Substitutions in a nanobody against a Halobacteriales thioredoxin

The target is thioredoxin from Halobacteriales: MTTDIETDASAPTEPVHVDGQSELNDAVADYDVVLADFYADWCGPCQMLEPVVEALAAETDAAVAKVDVDENQQLATAYGVRGVPTLVLFADGEQVEEIVGVQGEDELRSLVEQYTA

The starting nanobody, numbered sequentially along its chain: QVQLQESGGGVVGPGGSLRLACAFSGRIDSNYAMAWFRQTPGEERDFVAAIRLSDGKTSYGDFVEGRFTITRDNAKNTVNLQMNFLKPEDTADYYCAAKDLSSYSVTYSYWGQGTQVTVSS

Predicted starting complex, target first:
């Protein structure tokens, strides 16, 4: 039995920004489902996804981790992210999906909910 | 042919200021973002700042903490980095880079040769 003070594994209800591999690894280890949103401030379509990923953080059990690719060039390379927006879905510590480019809210929600149910 | 040329590097004491400039030519137009990165030998490049040429929207690396300001002058085909309150840890080679935003690639395709900034105590 663990006596960890953070035993409630409820995902954050807002997207969290991660800096570096260590923070992304921590999120992937801490939560059952993590949606990593690789984005850049210069990216118009990335801005269109912001309300979508905010809704997913608030309305599903997935944790949403935002990764700024200009700040995290090595992390983007490590996951093979060559363009933005790119969403990477982790379930139980494993990468299970990669979505490159613009994605509709309904399709993304359905995909995430397959892993949170 | 795209060319990027940095200038303005030098040696300055802690707390001092420098202004870097990047002159660009060739096919770089309003569909581009320009950026500054810095690198110490043997380490990863750190993102410093970017500016979208079409509307001047800016982005800064977290370590900048309000000390640097990136600006553009589209008429002169330059971007500038005003660096204030310099610290020894800002010592690095500073590189200008350019990216065509029509592809939304994470990769900056064009790079300058770099200009050295040394902050000595």
């Amino acid at each position: 039995m663990t006596t960890d003070i953070e035993t409630d594994a409820s995902a954050p209800t807002e997207p969290v920004h991660v800096d570096g591999q260590s923070e992304l690894n921590d999120a992937v280890a801490d939560y059952d489902v993590v949606l990593a949103d690789f984005y850049a401030d210069w990216c118009g379509p990335c801005q269109m996804l912001e309300p979508v990923v905010e809704a997913l953080a608030a309305e599903t059990d997935a944790a949403v981790a935002k990764v700024d690719v200009d700040e995290n060039q090595q992390l983007a390379t490590a996951y093979g992210v060559r363009g933005v927006p790119t969403l990477v879905l982790f379930a139980d510590g494993e990468q299970v999906e990669e979505i490159v480019g613009v994605q509709g809210e309904d399709e993304l929600r359905s995909l995430v909910e397959q892993y949170t149910a | 042919q795209v060319q990027l040329q940095e200038s303005g590097g030098g040696v300055v004491g802690p707390g001092g200021s420098l202004r870097l400039a990047c002159a660009f030519s060739g096919r770089i137009d309003s569909n581009y973002a320009m950026a500054w990165f810095r690198q110490t030998p043997g380490e990863e490049r750190d993102f410093v700042a970017a500016i979208r040429l079409s509307d001047g929207k800016t982005s800064y690396g977290d370590f900048v903490e309000g000390r640097f300001t990136i600006t553009r002058d589209n008429a002169k085909n330059t971007v500038n980095l005003q660096m204030n309150f310099l610290k020894p840890e800002d010592t690095a080679d500073y590189y200008c880079a350019a990216k065509d935003l029509s592809s939304y690639s994470v990769t900056y395709s064009y790079w300058g040769q770099g200009t050295q900034v040394t902050v000595s105590s």

All structures and changes in binding described here are computed predictions, not laboratory measurements.

What happens with L101W+Y104F, both in the nanobody's CDR3?

Prediction: The mutant scores far below the reference, meaning the best design so far, here the starting one. In the reference, L101 rests on target W42, while Y104 lies against target C43, P45 and V84 and forms a backbone hydrogen bond with V84. The mutant has no reliable placement on the target, so the cost of a bulkier residue at 101 cannot be separated from that of losing the tyrosine hydroxyl.

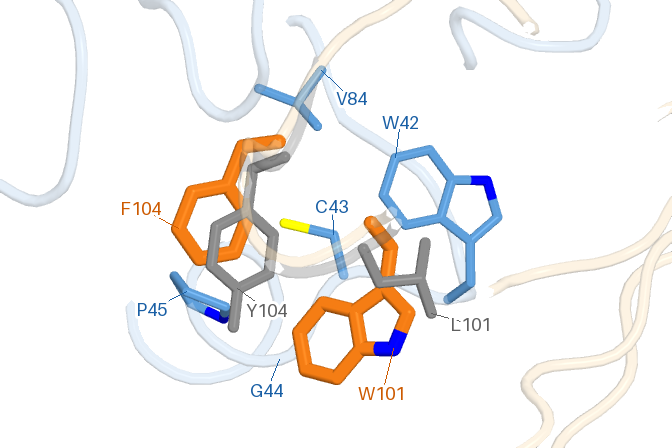
L101W+Y104F near target W42, C43, P45 and V84, with old side chains in gray, new ones in orange and target residues in blue. Throughout, dashed lines are the polar contacts of just the one model drawn; the text follows the consensus of the predictions, so the two can differ.

How does Y104F fare alongside a CDR2 substitution, in S59G+Y104F?

Prediction: This pair also falls far below the reference, and its binding mode is uncertain. Glycine removes the side chain through which S59 touches and hydrogen bonds to target D41. Y104F is common to both mutants and so is a suspect, but neither tests it alone.

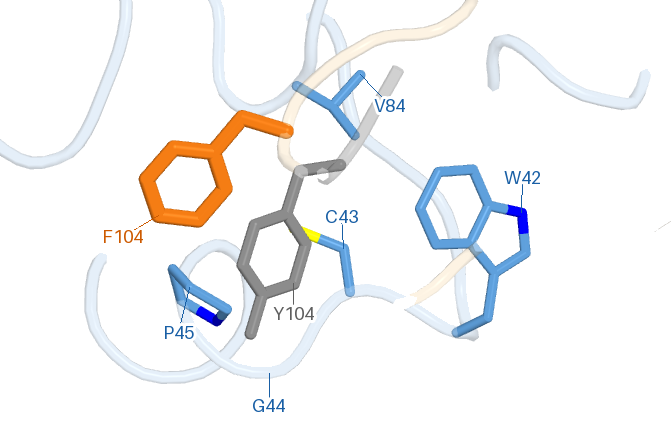
Y104F beside target W42, C43, P45 and V84.

What about Y104N+S105R, at neighboring CDR3 positions?

Prediction: It scores below the reference. N104 keeps the backbone hydrogen bond to target V84 but loses the ring's packing against C43, P45 and V84. S105 had hydrogen bonded to the backbone of target R82, whereas arginine only grazes W42, R82 and G83. The backbone link at 104 apparently cannot make up for these losses.

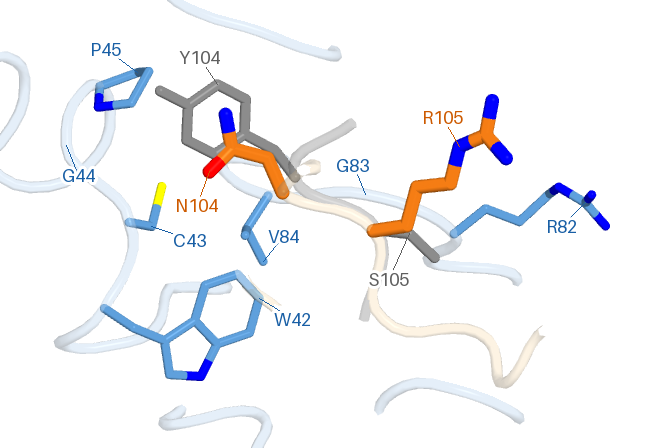
Y104N+S105R with target W42, P45, R82 and V84.

How do the same positions respond to Y104G+S105K?

Prediction: The result is far below the reference, with no dependable model of the complex. Glycine removes the ring altogether and makes the loop more flexible, while lysine replaces a short hydrogen bonding group with a positive charge near target R82. Either could unsettle this stretch of CDR3.

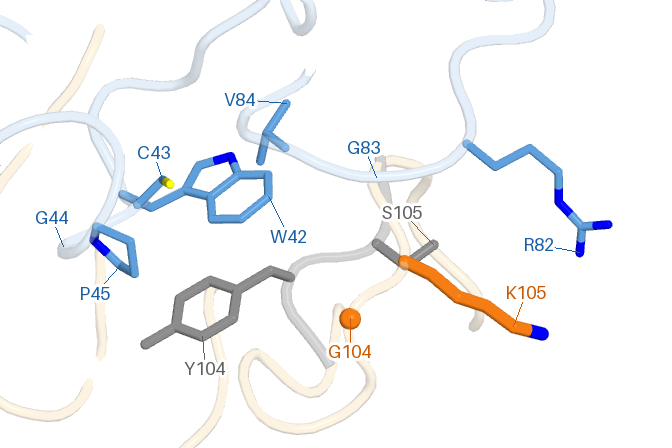
Y104G+S105K laid onto the reference pose, near target P45, R82 and V84.

What does S103L+T107E do to CDR3?

Prediction: This mutant scores below the reference and cannot be positioned with confidence. Neither S103 nor T107 has a consistent contact with the target, so lost contacts do not explain the drop. An effect on the shape of the loop is one possibility.

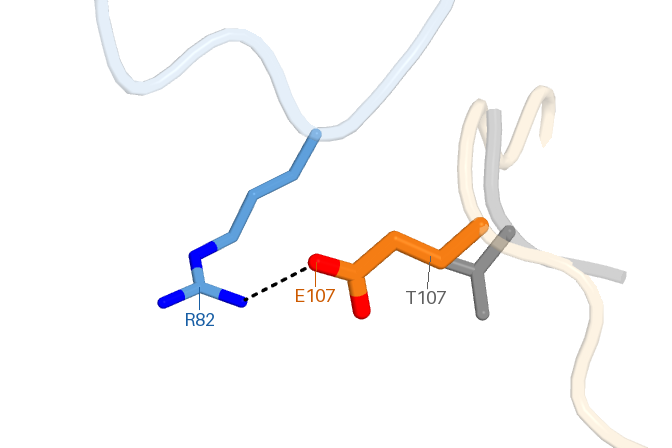
T107E and target R82.

What comes of K57R+Y108N, in CDR2 and CDR3 respectively?

Prediction: It lands far below the reference, without a settled binding mode. K57 only brushes target D41 and Q47, and arginine preserves its charge. Y108 both packs against target D70 and hydrogen bonds to it, which a much shorter asparagine may struggle to do. That makes Y108N the likelier cause, though the pair cannot prove it.

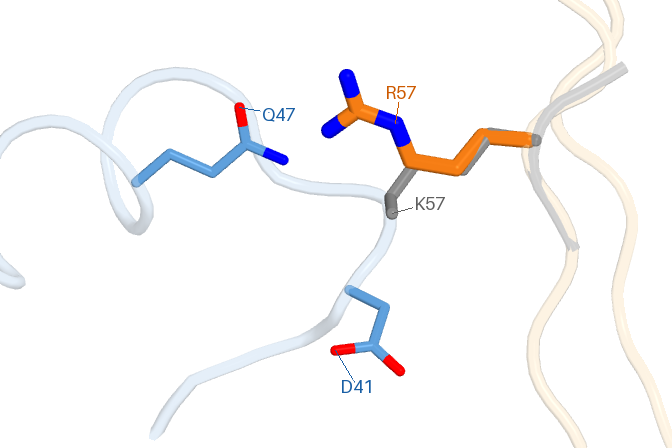
K57R laid onto the reference pose, with target D41 and Q47.

What if two serines become threonines, in S59T+S105T?

Prediction: The mutant scores far below the reference, and its placement is unreliable. The serines hydrogen bond to target D41 and to the backbone of target R82, respectively. Threonine retains the hydroxyl, but its extra methyl group may crowd one of these sites or turn the hydroxyl away. Even chemically modest substitutions can be costly.

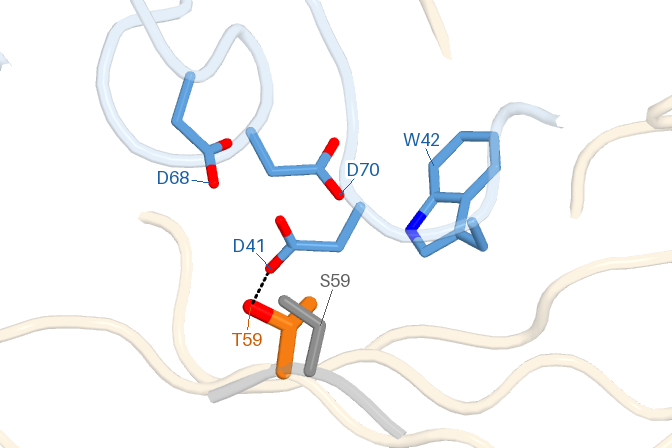
S59T among target D41, W42, D68 and D70.

How does the CDR3 pair Y104S+V106L perform?

Prediction: It comes in far below the reference, with no trustworthy arrangement of the two proteins. V106 normally nestles against target V69, V81, R82 and G83 and forms a backbone hydrogen bond with R82. Leucine keeps that position hydrophobic, whereas serine strips the ring from 104. The latter is the more drastic change, but their effects are not separated here.

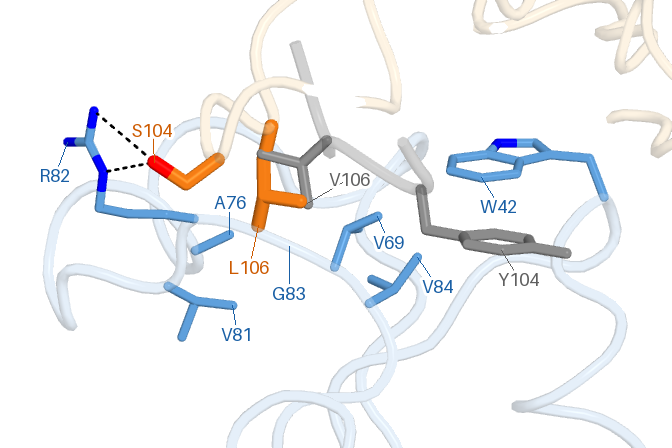
Y104S+V106L with target W42, V69, V81, R82 and V84.

What follows from replacing two lysines, with K57S in CDR2 and K99M in CDR3?

Prediction: The score is far below the reference, and the docking is uncertain. K57 is peripheral, while K99 leans on target W42. Methionine could offer similar packing, but the mutant gives up two positive charges facing a surface that includes the acidic D41 and D70. Weaker electrostatic attraction is a plausible explanation.

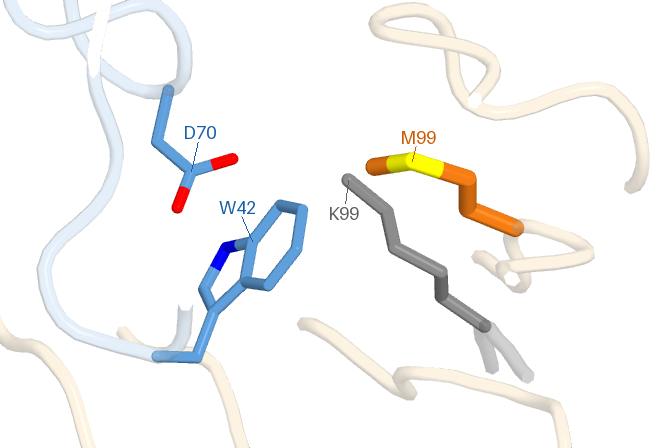
K99M near target W42 and D70.

What is the effect of A50L in CDR2 together with T107E?

Prediction: A50L+T107E scores above the reference and takes its place. Alanine at 50 hardly reached target D70, whereas leucine packs against target W42, and the nanobody's R52 now does so too. E107, like the threonine before it, has no steady contact. Better coverage of the tryptophan's broad ring probably explains the gain, although A50L is not tested alone. T107E also appeared in a lower scoring mutant, so its effect has to be read with its partner's.

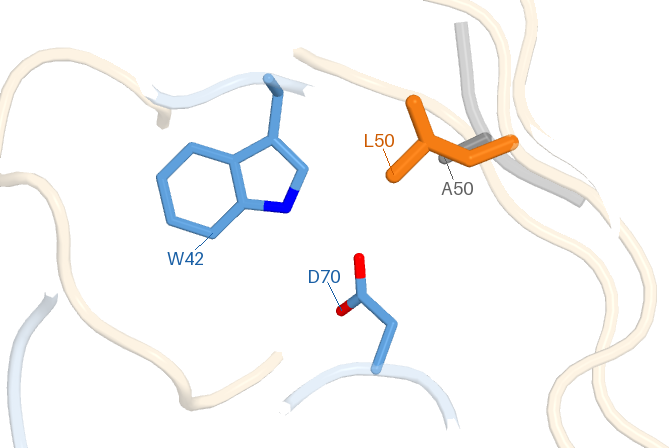
A50L with target W42 and D70.

On this background, what does K57P+Y104A do?

Prediction: It scores below the new reference. Proline loses K57's faint contacts with target D41 and Q47. A104 keeps the backbone hydrogen bond to target V84 but no longer packs on P45. Elsewhere, the nanobody's R52 leaves target W42, and its K99 loses a salt bridge that the reference makes with target D70. As with asparagine, a smaller residue at 104 preserves the backbone link while covering less surface.

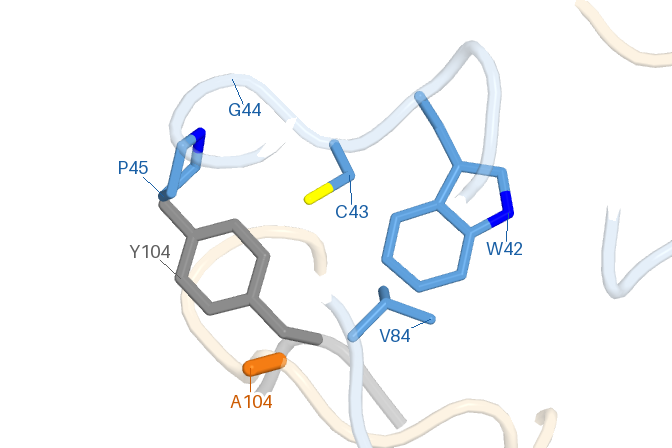
Y104A beside target W42, C43, P45 and V84.

How does V106L behave with a different partner, in S59F+V106L?

Prediction: This mutant scores above the reference and is carried forward. F59 lies against target D70 and E71, where serine had touched D41. L106 keeps all of valine's contacts and adds target W42 and V84, suggesting that the larger side chain fills this mostly nonpolar patch better.

The nanobody also shifts. Its R52 gains salt bridges to target D41 and D70, and its framework residue F47 moves from target D70 to Q73. Two other framework residues, F37 and E44, lose their packing on target Q73 and Q74. The gain belongs to the pair and may owe much to this rearrangement. Since glycine and threonine at 59 both appeared in poorly scoring mutants, the ring may be offering a different way to bind.

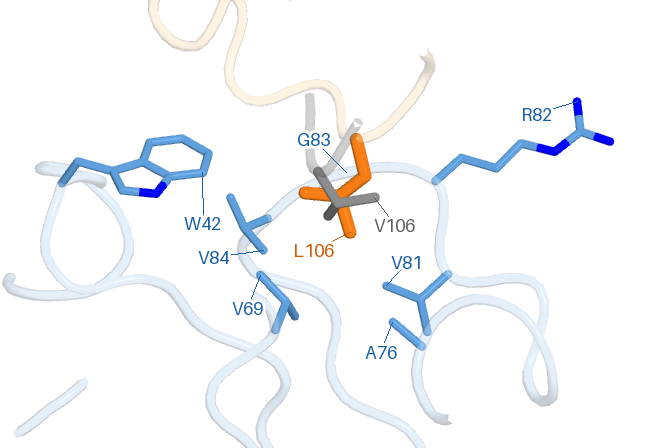
V106L among target W42, V69, V81, R82, G83 and V84.

What happens when Y104N+S105G is made in this reference?

Prediction: The mutant falls below the reference. Y104 now spans target W42, C43, P45 and V84, and asparagine retains only the packing and backbone hydrogen bond with V84. Position 105 makes just glancing contacts around target R82 and G83, whether serine or glycine. The missing ring is the clearest loss, though added flexibility could contribute.

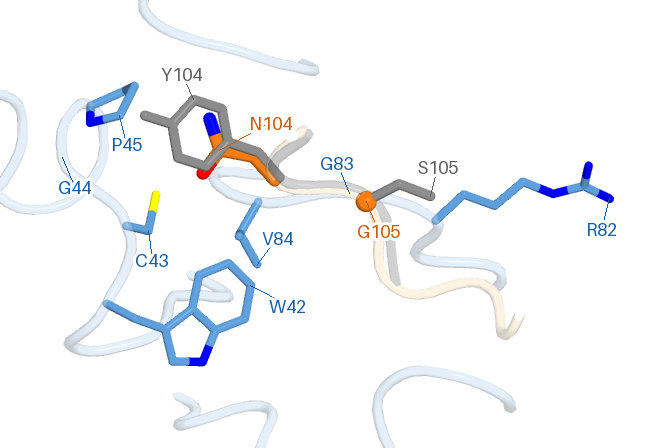
Y104N+S105G with target W42, P45, R82 and V84.

What about T58A in CDR2 combined with K99R?

Prediction: It scores above the reference and becomes the new one. Position 58 makes no consistent contact before or after. K99 had only skimmed target D70 and Q73 in the shifted pose, while R99 hydrogen bonds to Q73. Arginine keeps the positive charge and offers more hydrogen bond donors, which may account for the gain, though an indirect effect of T58A is possible. The mutant comes out ahead despite the nanobody's E107 losing some packing on target R82.

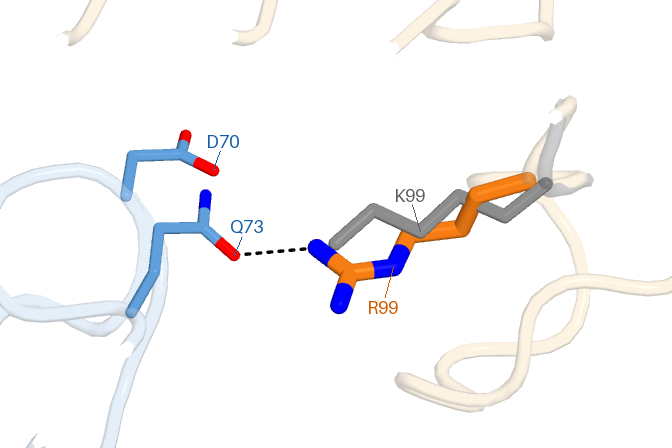
K99R with target D70 and Q73.

How does CDR3 respond to L101M+S105D?

Prediction: The pair scores far below the reference. M101 still rests on target W42, and D105, like serine, barely meets target R82 and G83. The nanobody's R99 trades its hydrogen bond with target Q73 for a salt bridge with D70, while its Y108 picks up a hydrogen bond to Q73. These contacts do not explain so large a drop. One possibility is that another negative charge is unwelcome against an acidic target.

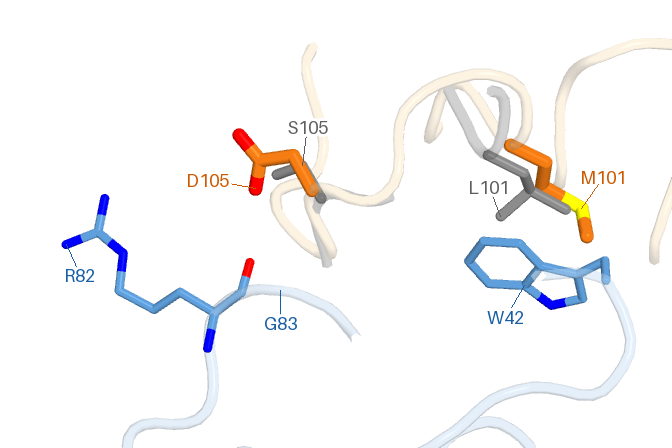
L101M+S105D near target W42, R82 and G83.

What results from R52K in CDR2 with L101W?

Prediction: It scores far below the reference, and no convincing complex emerges. R52 had formed salt bridges with both target D41 and D70 while packing on W42. Lysine keeps the charge but lacks the broad, flat group that suits doing all three. Tryptophan may also be too bulky for L101's place against W42, although both mutants containing it carry a second substitution.

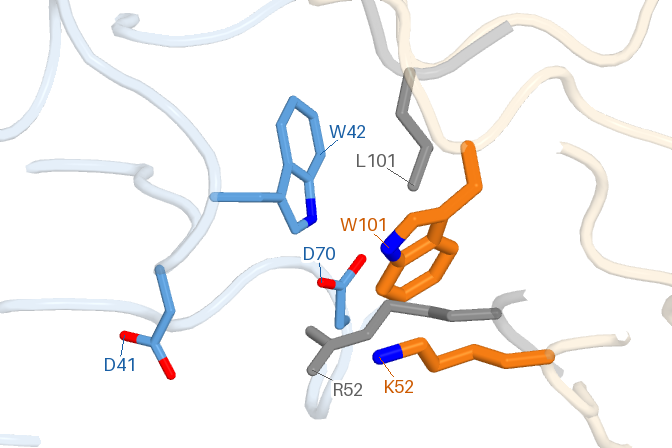
R52K+L101W with target D41, W42 and D70.

The best design overall carries A50L+T58A+S59F+K99R+V106L+T107E. It scores far above the starting nanobody and has a confidently predicted interface.

Its sequence is: QVQLQESGGGVVGPGGSLRLACAFSGRIDSNYAMAWFRQTPGEERDFVALIRLSDGKAFYGDFVEGRFTITRDNAKNTVNLQMNFLKPEDTADYYCAARDLSSYSLEYSYWGQGTQVTVSS

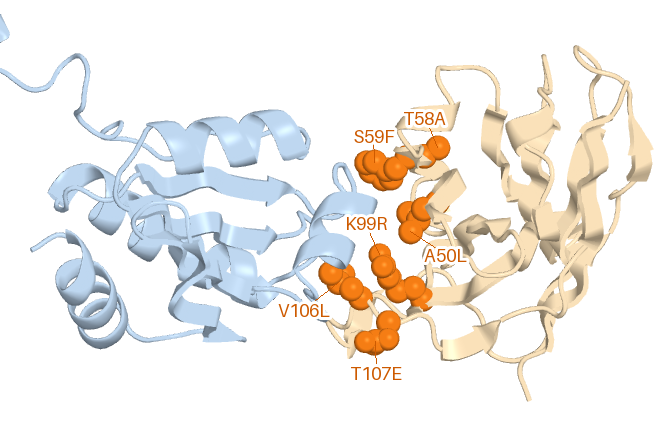
The whole final complex, with the target in pale blue, the nanobody in pale orange and side chains that differ from the start as orange spheres.

The predictions favor a binder that surrounds target W42 and follows the neighboring loop from V81 to V84. In CDR3, that means leucine at 101 against W42, tyrosine at 104 across W42, C43, P45 and V84, and leucine at 106 reaching from W42 to V69 and that loop. Positions 104 and 106 also anchor the backbone to target V84 and R82. Leucine at 50 is part of the favored combination, although its contact with W42 is not evident in the final model.

On the polar side, the predictions favor arginine at 52 to bridge target D41 and D70, and arginine at 99 to hydrogen bond with target Q73. Aromatic rings complete the surface, with the nanobody's F59 against target D70 and E71 and its F47 against target Q73. Its E107 forms a salt bridge with target R82 in the final model, though that contact is not consistent across designs.

The changes to avoid are replacing Y104 or S105, swapping L101 for tryptophan or methionine, shrinking Y108, exchanging R52 for lysine and removing the positive charge at 99. Each appears only in mutants that score below their reference, but always with a second substitution, so these are predicted preferences and not proven individual effects.